# Mutations in a nanobody directed at an acyl carrier protein

A lone tryptophan stands out among the acidic residues that surround it on one face of an acyl carrier protein from Rhodospirillales. This patch of loops and helix is the site addressed by a nanobody (VHH). All structures and outcomes described here come from a structural model and, however plausible, remain unverified predictions.

Target sequence: MVQKTKAAETPELSQEDIQKIKKIIIERVWVDENEIIPEASLKDDLDFDSLDFIELIMVLEKDFRIHIDNEEMEDIQTVADLYEAVSIRLAQK

Starting nanobody: QVQLVESGGGLVQAEGSLRLSCLVSGDVSMDNSIGWYRQAPGKQREFVARILRSGTILYADSVRGRFTISKDNSKKTLYLQMGSLQPEDTAVYYCRLIFRGRYWGQGTQVTVSS

Residues are numbered sequentially along each chain, without an antibody numbering scheme. Initially, the nanobody's framework residues Tyr37, Arg45 and Trp104 gather around the target's Trp30, joined by Arg96 of CDR3. CDR2 lies across the target's Glu35, Ile37, Ala40, Asp44 and Asp45, while CDR1 touches Asp45 and CDR3 reaches Asp47.

Each variant carries one nanobody mutation and is compared with the incumbent, the best design so far. Only a mutation that improves on the incumbent is carried forward.

## L52R

L52R is predicted to be severely damaging. Leu52 in CDR2 rests against the target's Ile37, Ala40 and Asp45, whereas the arginine variant cannot be placed reliably. Although the target is acidic, this spot is partly nonpolar and probably accommodates a charge poorly.

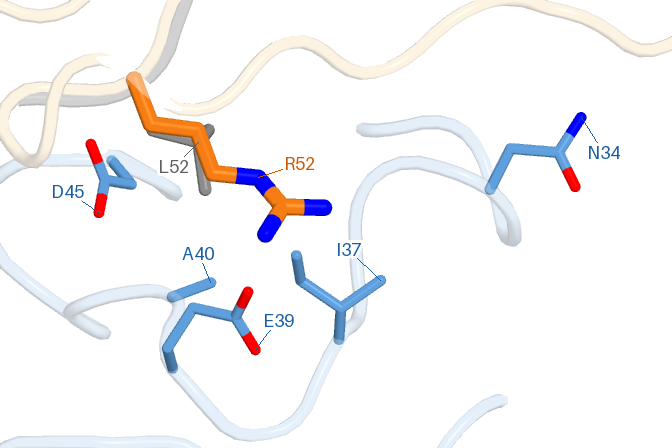
L52R, overlaid on the earlier design's pose near Ile37, Ala40 and Asp45, with the old side chain gray, the new one orange and target residues blue. Here and below, any dashes link polar atoms that lie close in one sampled model; some don't hold up in repeat predictions, and the text doesn't count them.

## R102G

The R102G variant is a better predicted binder and becomes the incumbent. Arg102 in CDR3 forms a salt bridge with the target's Asp47, which glycine only grazes. The contacts do not explain the gain, though removing a long side chain may let the loop settle more comfortably.

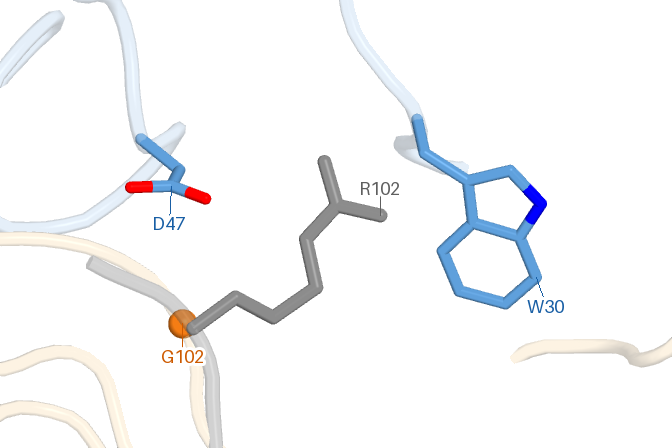
R102G beside the target's Trp30 and Asp47.

## S33P

Proline in CDR1, introduced by S33P, makes a far poorer predicted binder. Ser33 lies against the target's Asp45 and hydrogen bonds to it, but the variant has no dependable pose. Proline cannot donate a hydrogen bond and also restricts the backbone, and either could be responsible.

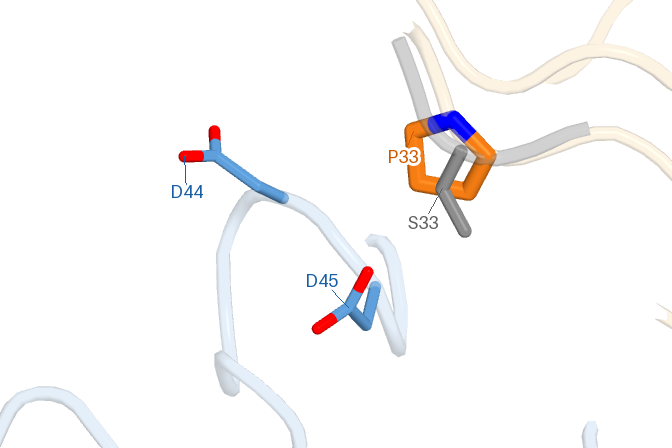
S33P near the target's Asp44 and Asp45.

## I98Y

I98Y is predicted to be highly damaging. Ile98 in CDR3 fits against the target's Asp44 and Asp47, and with tyrosine the model finds no convincing complex. The larger side chain may not fit here.

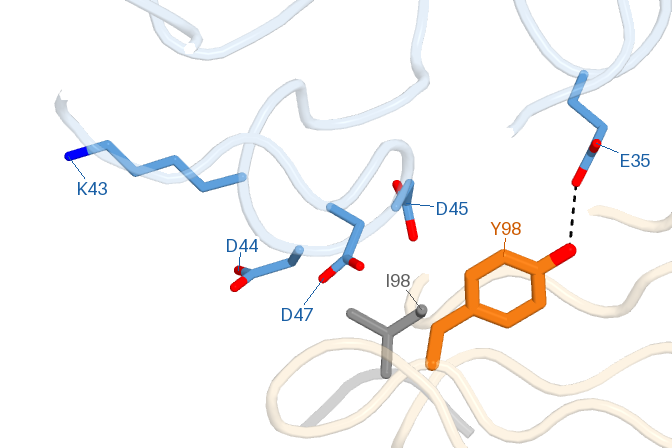
I98Y with the target's Asp44, Asp45 and Asp47.

## I98F

I98F yields a poorer predicted binder. Phenylalanine retains isoleucine's contact with the target's Asp47 but exchanges Asp44 for Asp45. The loss is milder than with tyrosine, yet both results suggest that a compact, branched side chain suits this space better than a ring.

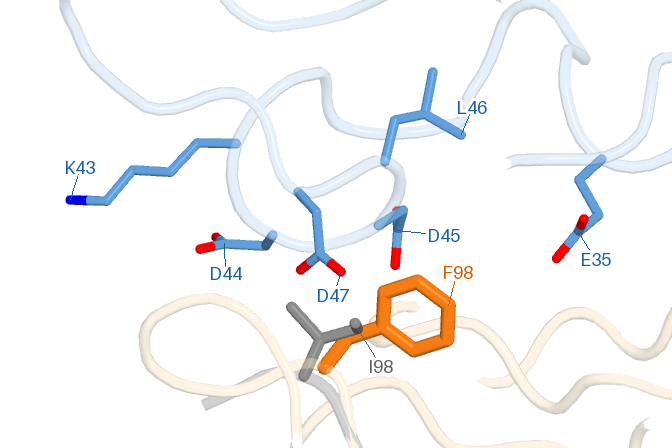
I98F among the target's Asp44, Asp45 and Asp47.

## R96I

The model finds R96I damaging. Arg96 in CDR3 lies against the target's Trp30, hydrogen bonds to its backbone and forms a salt bridge with Asp47. Isoleucine, shorter and nonpolar, maintains no contact with the target, and the nanobody's Tyr37 also loses its packing against Glu35.

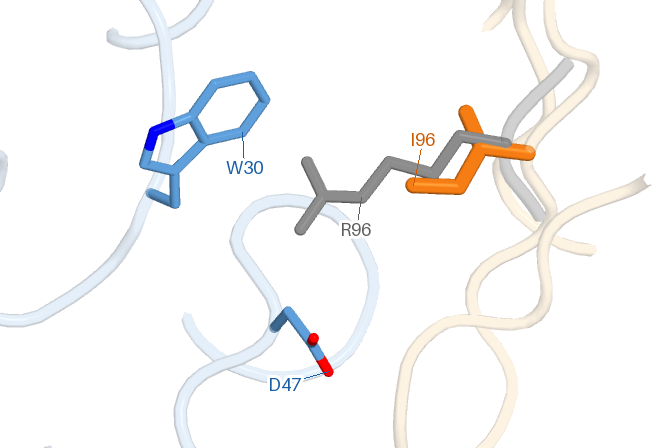
R96I next to the target's Trp30 and Asp47.

## S54F

With S54F, the nanobody is a much poorer predicted binder. In the incumbent, Ser54 of CDR2 hydrogen bonds to the target's Glu39, while phenylalanine finds no lasting partner. A bulky hydrophobic ring is probably ill suited to this polar edge of the interface.

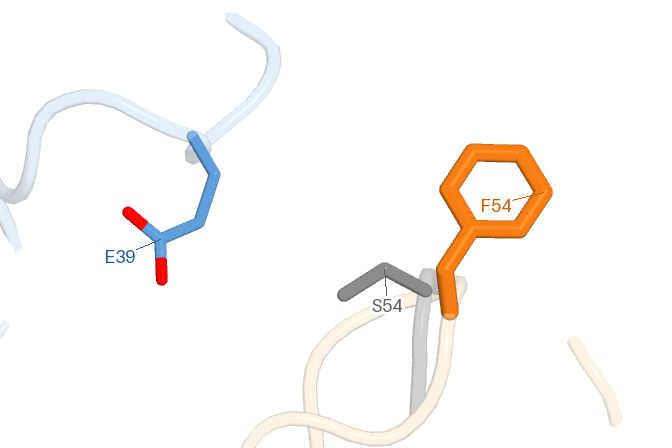
S54F and the target's Glu39.

## S54N

S54N is predicted to be tolerated, but offers no gain and is not retained. Asparagine only brushes the target's Glu39, and the hydrogen bonds to that residue from the nanobody's Ser54 and Thr56 both disappear. These bonds therefore seem dispensable, which points to phenylalanine's size or hydrophobicity as the cause of its penalty.

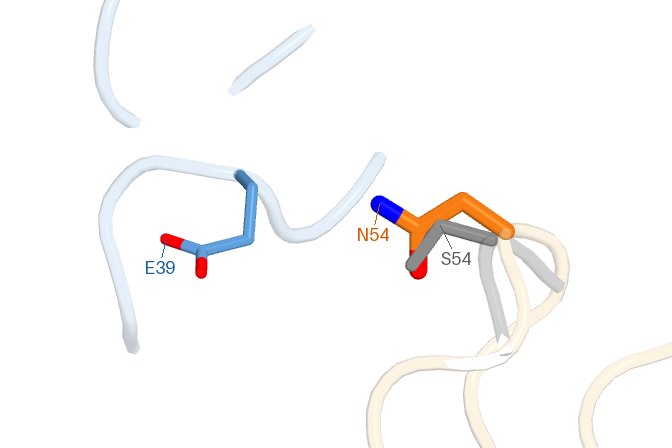
S54N beside the target's Glu39.

## I98K

I98K is expected to be severely damaging. Isoleucine's packing against the target's Asp44 and Asp47 gives way to an uncertain pose. Lysine might seem a natural partner for aspartates, but the position appears to depend more on shape than on complementary charge.

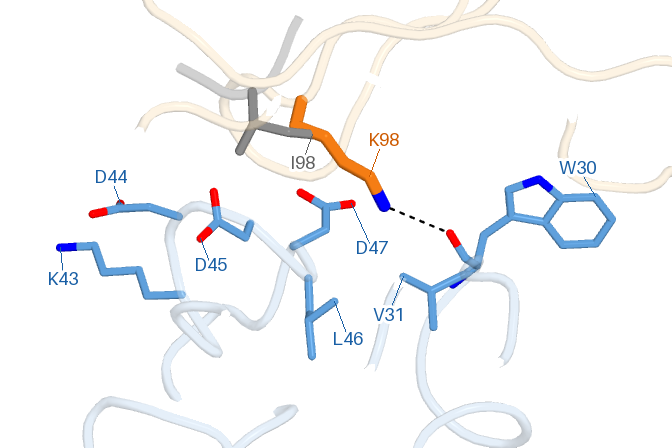
I98K with target residues including Asp44, Asp45 and Asp47.

## S33R

The S33R variant is a far poorer predicted binder. Serine's hydrogen bond and close fit to the target's Asp45 have no reliable replacement, since the complex is not confidently modelled. Arginine can donate hydrogen bonds, so its length is the likelier obstacle.

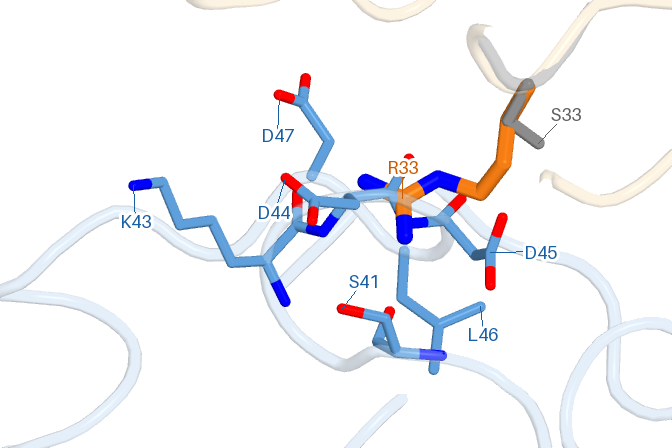
S33R, overlaid on the earlier design's pose near the target's Asp44, Asp45 and Asp47.

## R96F

R96F produces a poorer predicted binder. Phenylalanine could in principle stack on the target's Trp30, but it sustains neither of arginine's partnerships, with Trp30 or with Asp47. New packing between the nanobody's Ile98 and the target's Asp45 evidently does not compensate.

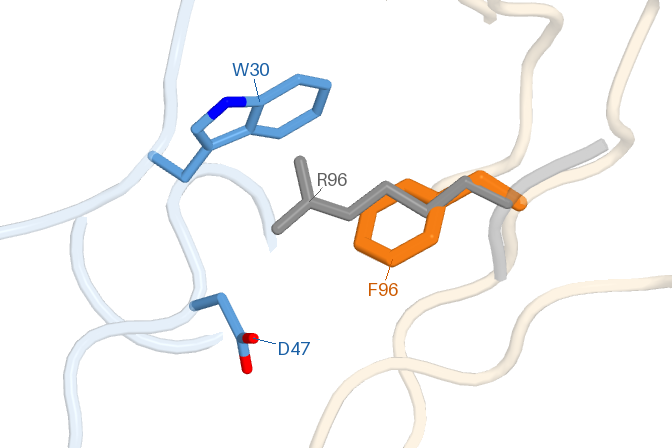
R96F facing the target's Trp30 and Asp47.

## L52E

Predicted damage from L52E is large. Leucine's contacts with the target's Ile37, Ala40 and Asp45 are replaced by an unresolved binding mode. Glutamate may be repelled by Asp45, but the similar result with arginine suggests that this patch disfavors either charge.

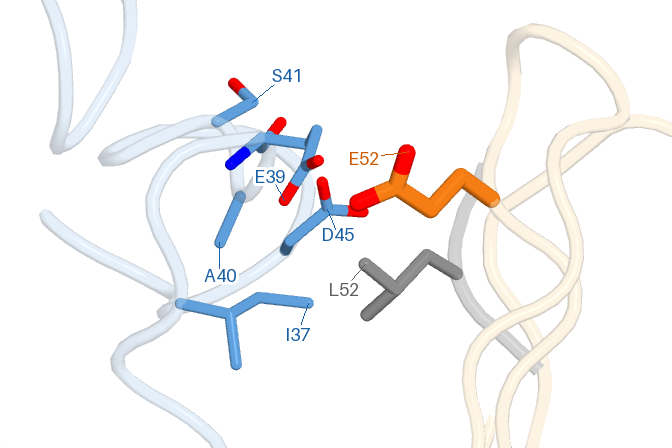
L52E near the target's Ile37, Ala40 and Asp45.

## R50Q

R50Q makes the nanobody a much poorer predicted binder. In CDR2, Arg50 forms a salt bridge with the target's Glu35. Neutral glutamine gives this up, and although it hydrogen bonds to the backbone of Asp45, the charge pairing appears to matter considerably more.

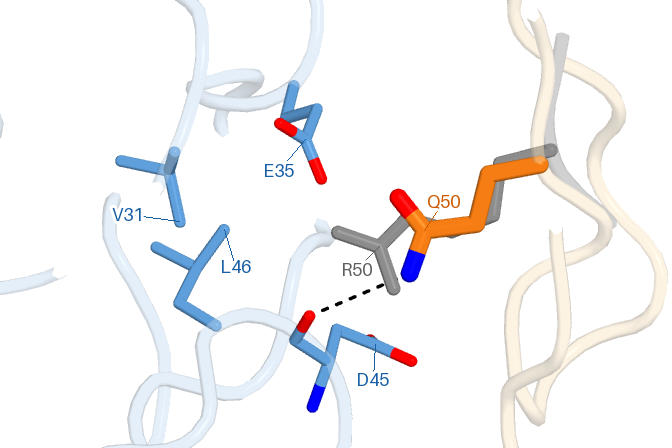
R50Q with the target's Glu35 and Asp45.

## Y59H

Y59H is predicted to be neutral, leaving the incumbent in place. Tyr59 in CDR2 makes only glancing contact with the target's Asn34, and histidine has no persistent contact at all. So peripheral a position probably contributes little with either ring.

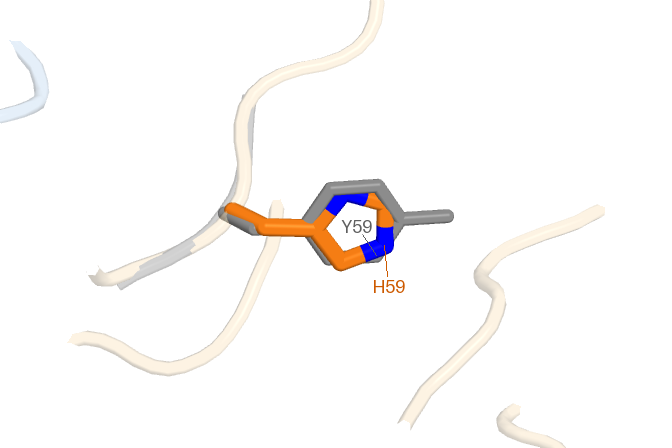
Y59H, with no target residue close enough to be drawn.

## L52F

L52F is predicted to be advantageous and joins R102G in the incumbent. Phenylalanine preserves leucine's contacts with the target's Ile37, Ala40 and Asp45 and extends to Glu35. Meanwhile, the nanobody's Phe47 loses its packing against Asn34, and Leu58 against Ile37. A broader uncharged surface apparently covers this patch well enough to outweigh those losses.

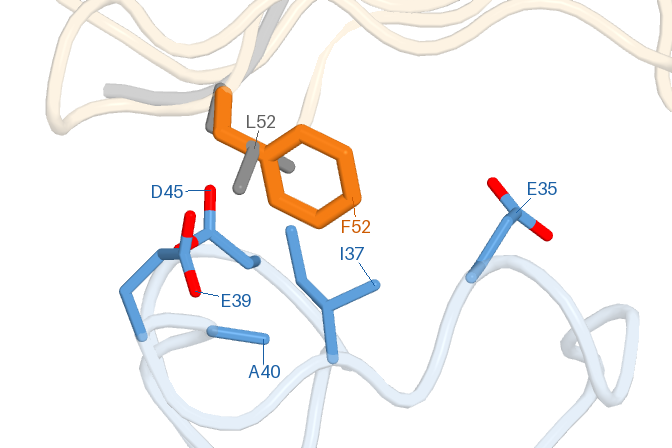
L52F against the target's Glu35, Ile37, Ala40 and Asp45.

## R96W

The R96W variant is a far poorer predicted binder. Tryptophan abandons arginine's interactions with the target's Trp30 and Asp47 and scarcely reaches Glu35. The nanobody's Ile98 gains contact with Asp45, but Gly102 loses the backbone hydrogen bond it makes to Asp47 in the incumbent. As with isoleucine and phenylalanine, hydrophobic bulk seems a poor substitute for arginine's reach and polar tip.

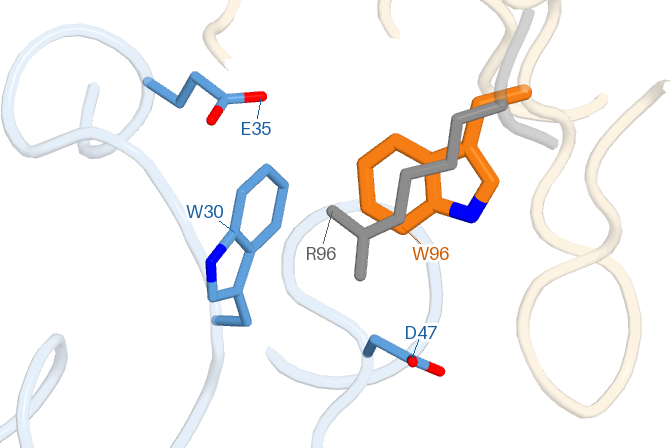
R96W near the target's Trp30, Glu35 and Asp47.

## S54D

S54D is predicted to be damaging. In this incumbent Ser54 has only marginal contact with the target's Glu39, as does the aspartate replacing it. The contacts alone give no explanation, but since neutral asparagine is tolerated earlier, repulsion from the acidic surface is plausible.

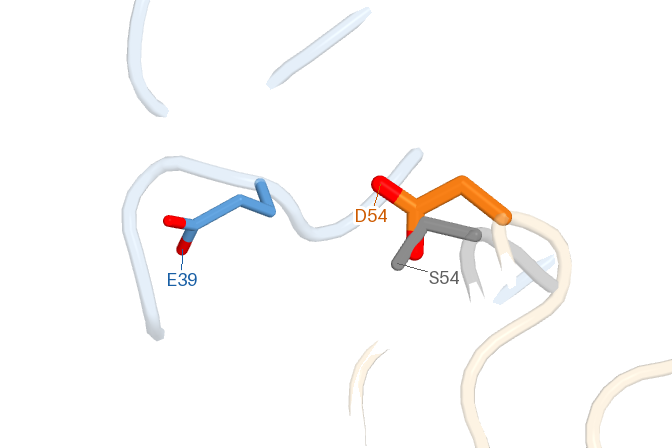
S54D alongside the target's Glu39.

## G102A

G102A gives a better predicted binder and is adopted as the incumbent. Glycine's backbone hydrogen bond to the target's Asp47 dwindles to a faint contact with alanine. The nanobody's Arg96 loses its salt bridge to Asp47, while Arg50 gains packing against Glu35. These changes do not clearly explain the improvement, although alanine may steady the loop without restoring arginine's bulk.

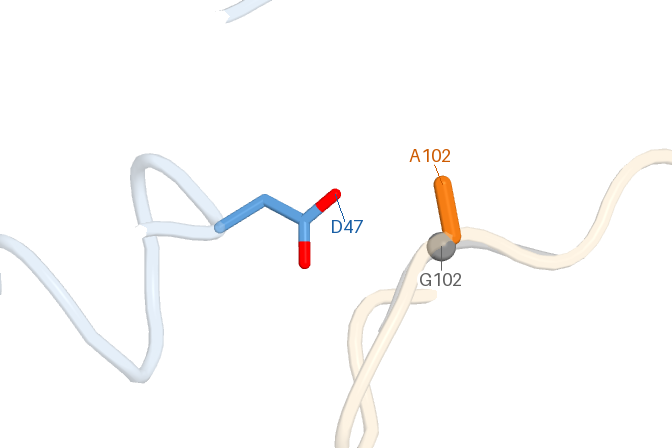
G102A beside the target's Asp47.

## The resulting design

The best design overall carries L52F/R102A relative to the start, position 102 having passed through glycine. It is a far better predicted binder than the starting nanobody, and its interface is modelled with confidence.

Final nanobody: QVQLVESGGGLVQAEGSLRLSCLVSGDVSMDNSIGWYRQAPGKQREFVARIFRSGTILYADSVRGRFTISKDNSKKTLYLQMGSLQPEDTAVYYCRLIFRGAYWGQGTQVTVSS

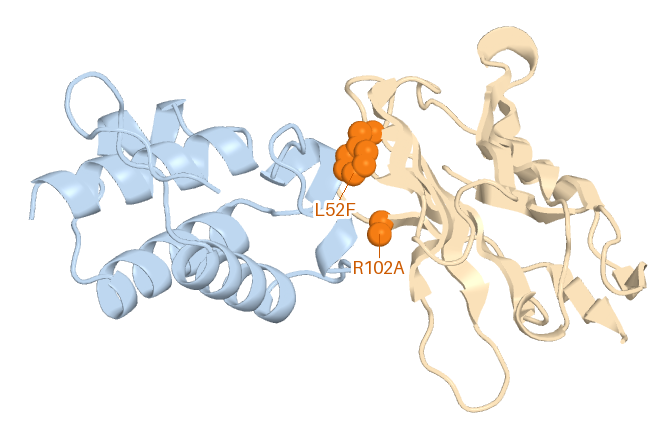
The whole final complex, with the target pale blue, the nanobody pale orange and the side chains that differ from the start as orange spheres.

## What the target favors

The predictions favor positive charge at particular nanobody positions. Arg50 pairs with the target's Glu35, and Arg96 lies against Trp30 and bonds to its backbone, interactions that persist in the final design even without the salt bridge to Asp47. Every tested replacement of these arginines is damaging. Other contacts go untested: the nanobody's Tyr37, Arg45 and Trp104 surround Trp30, Arg53 pairs with Asp44, and the Gly101 backbone bonds to Asp47.

Elsewhere, fit appears decisive. Position 52 favors a hydrophobic side chain over the target's Ile37 and Ala40, with phenylalanine ahead of leucine. Position 33 favors a small hydrogen-bond donor beside Asp45, position 98 the compact isoleucine, and position 102 a small residue, with alanine the best tested. Position 54 accepts serine or asparagine, and position 59 tyrosine or histidine.

The model argues against charge at position 52, proline or arginine at 33, aromatic rings at 96 and 98, and a bulky or acidic residue at 54. Despite the target's acidity, none of the added positive charges tested improves predicted binding, which instead benefits from retaining well-placed arginines and covering the small nonpolar patch more fully.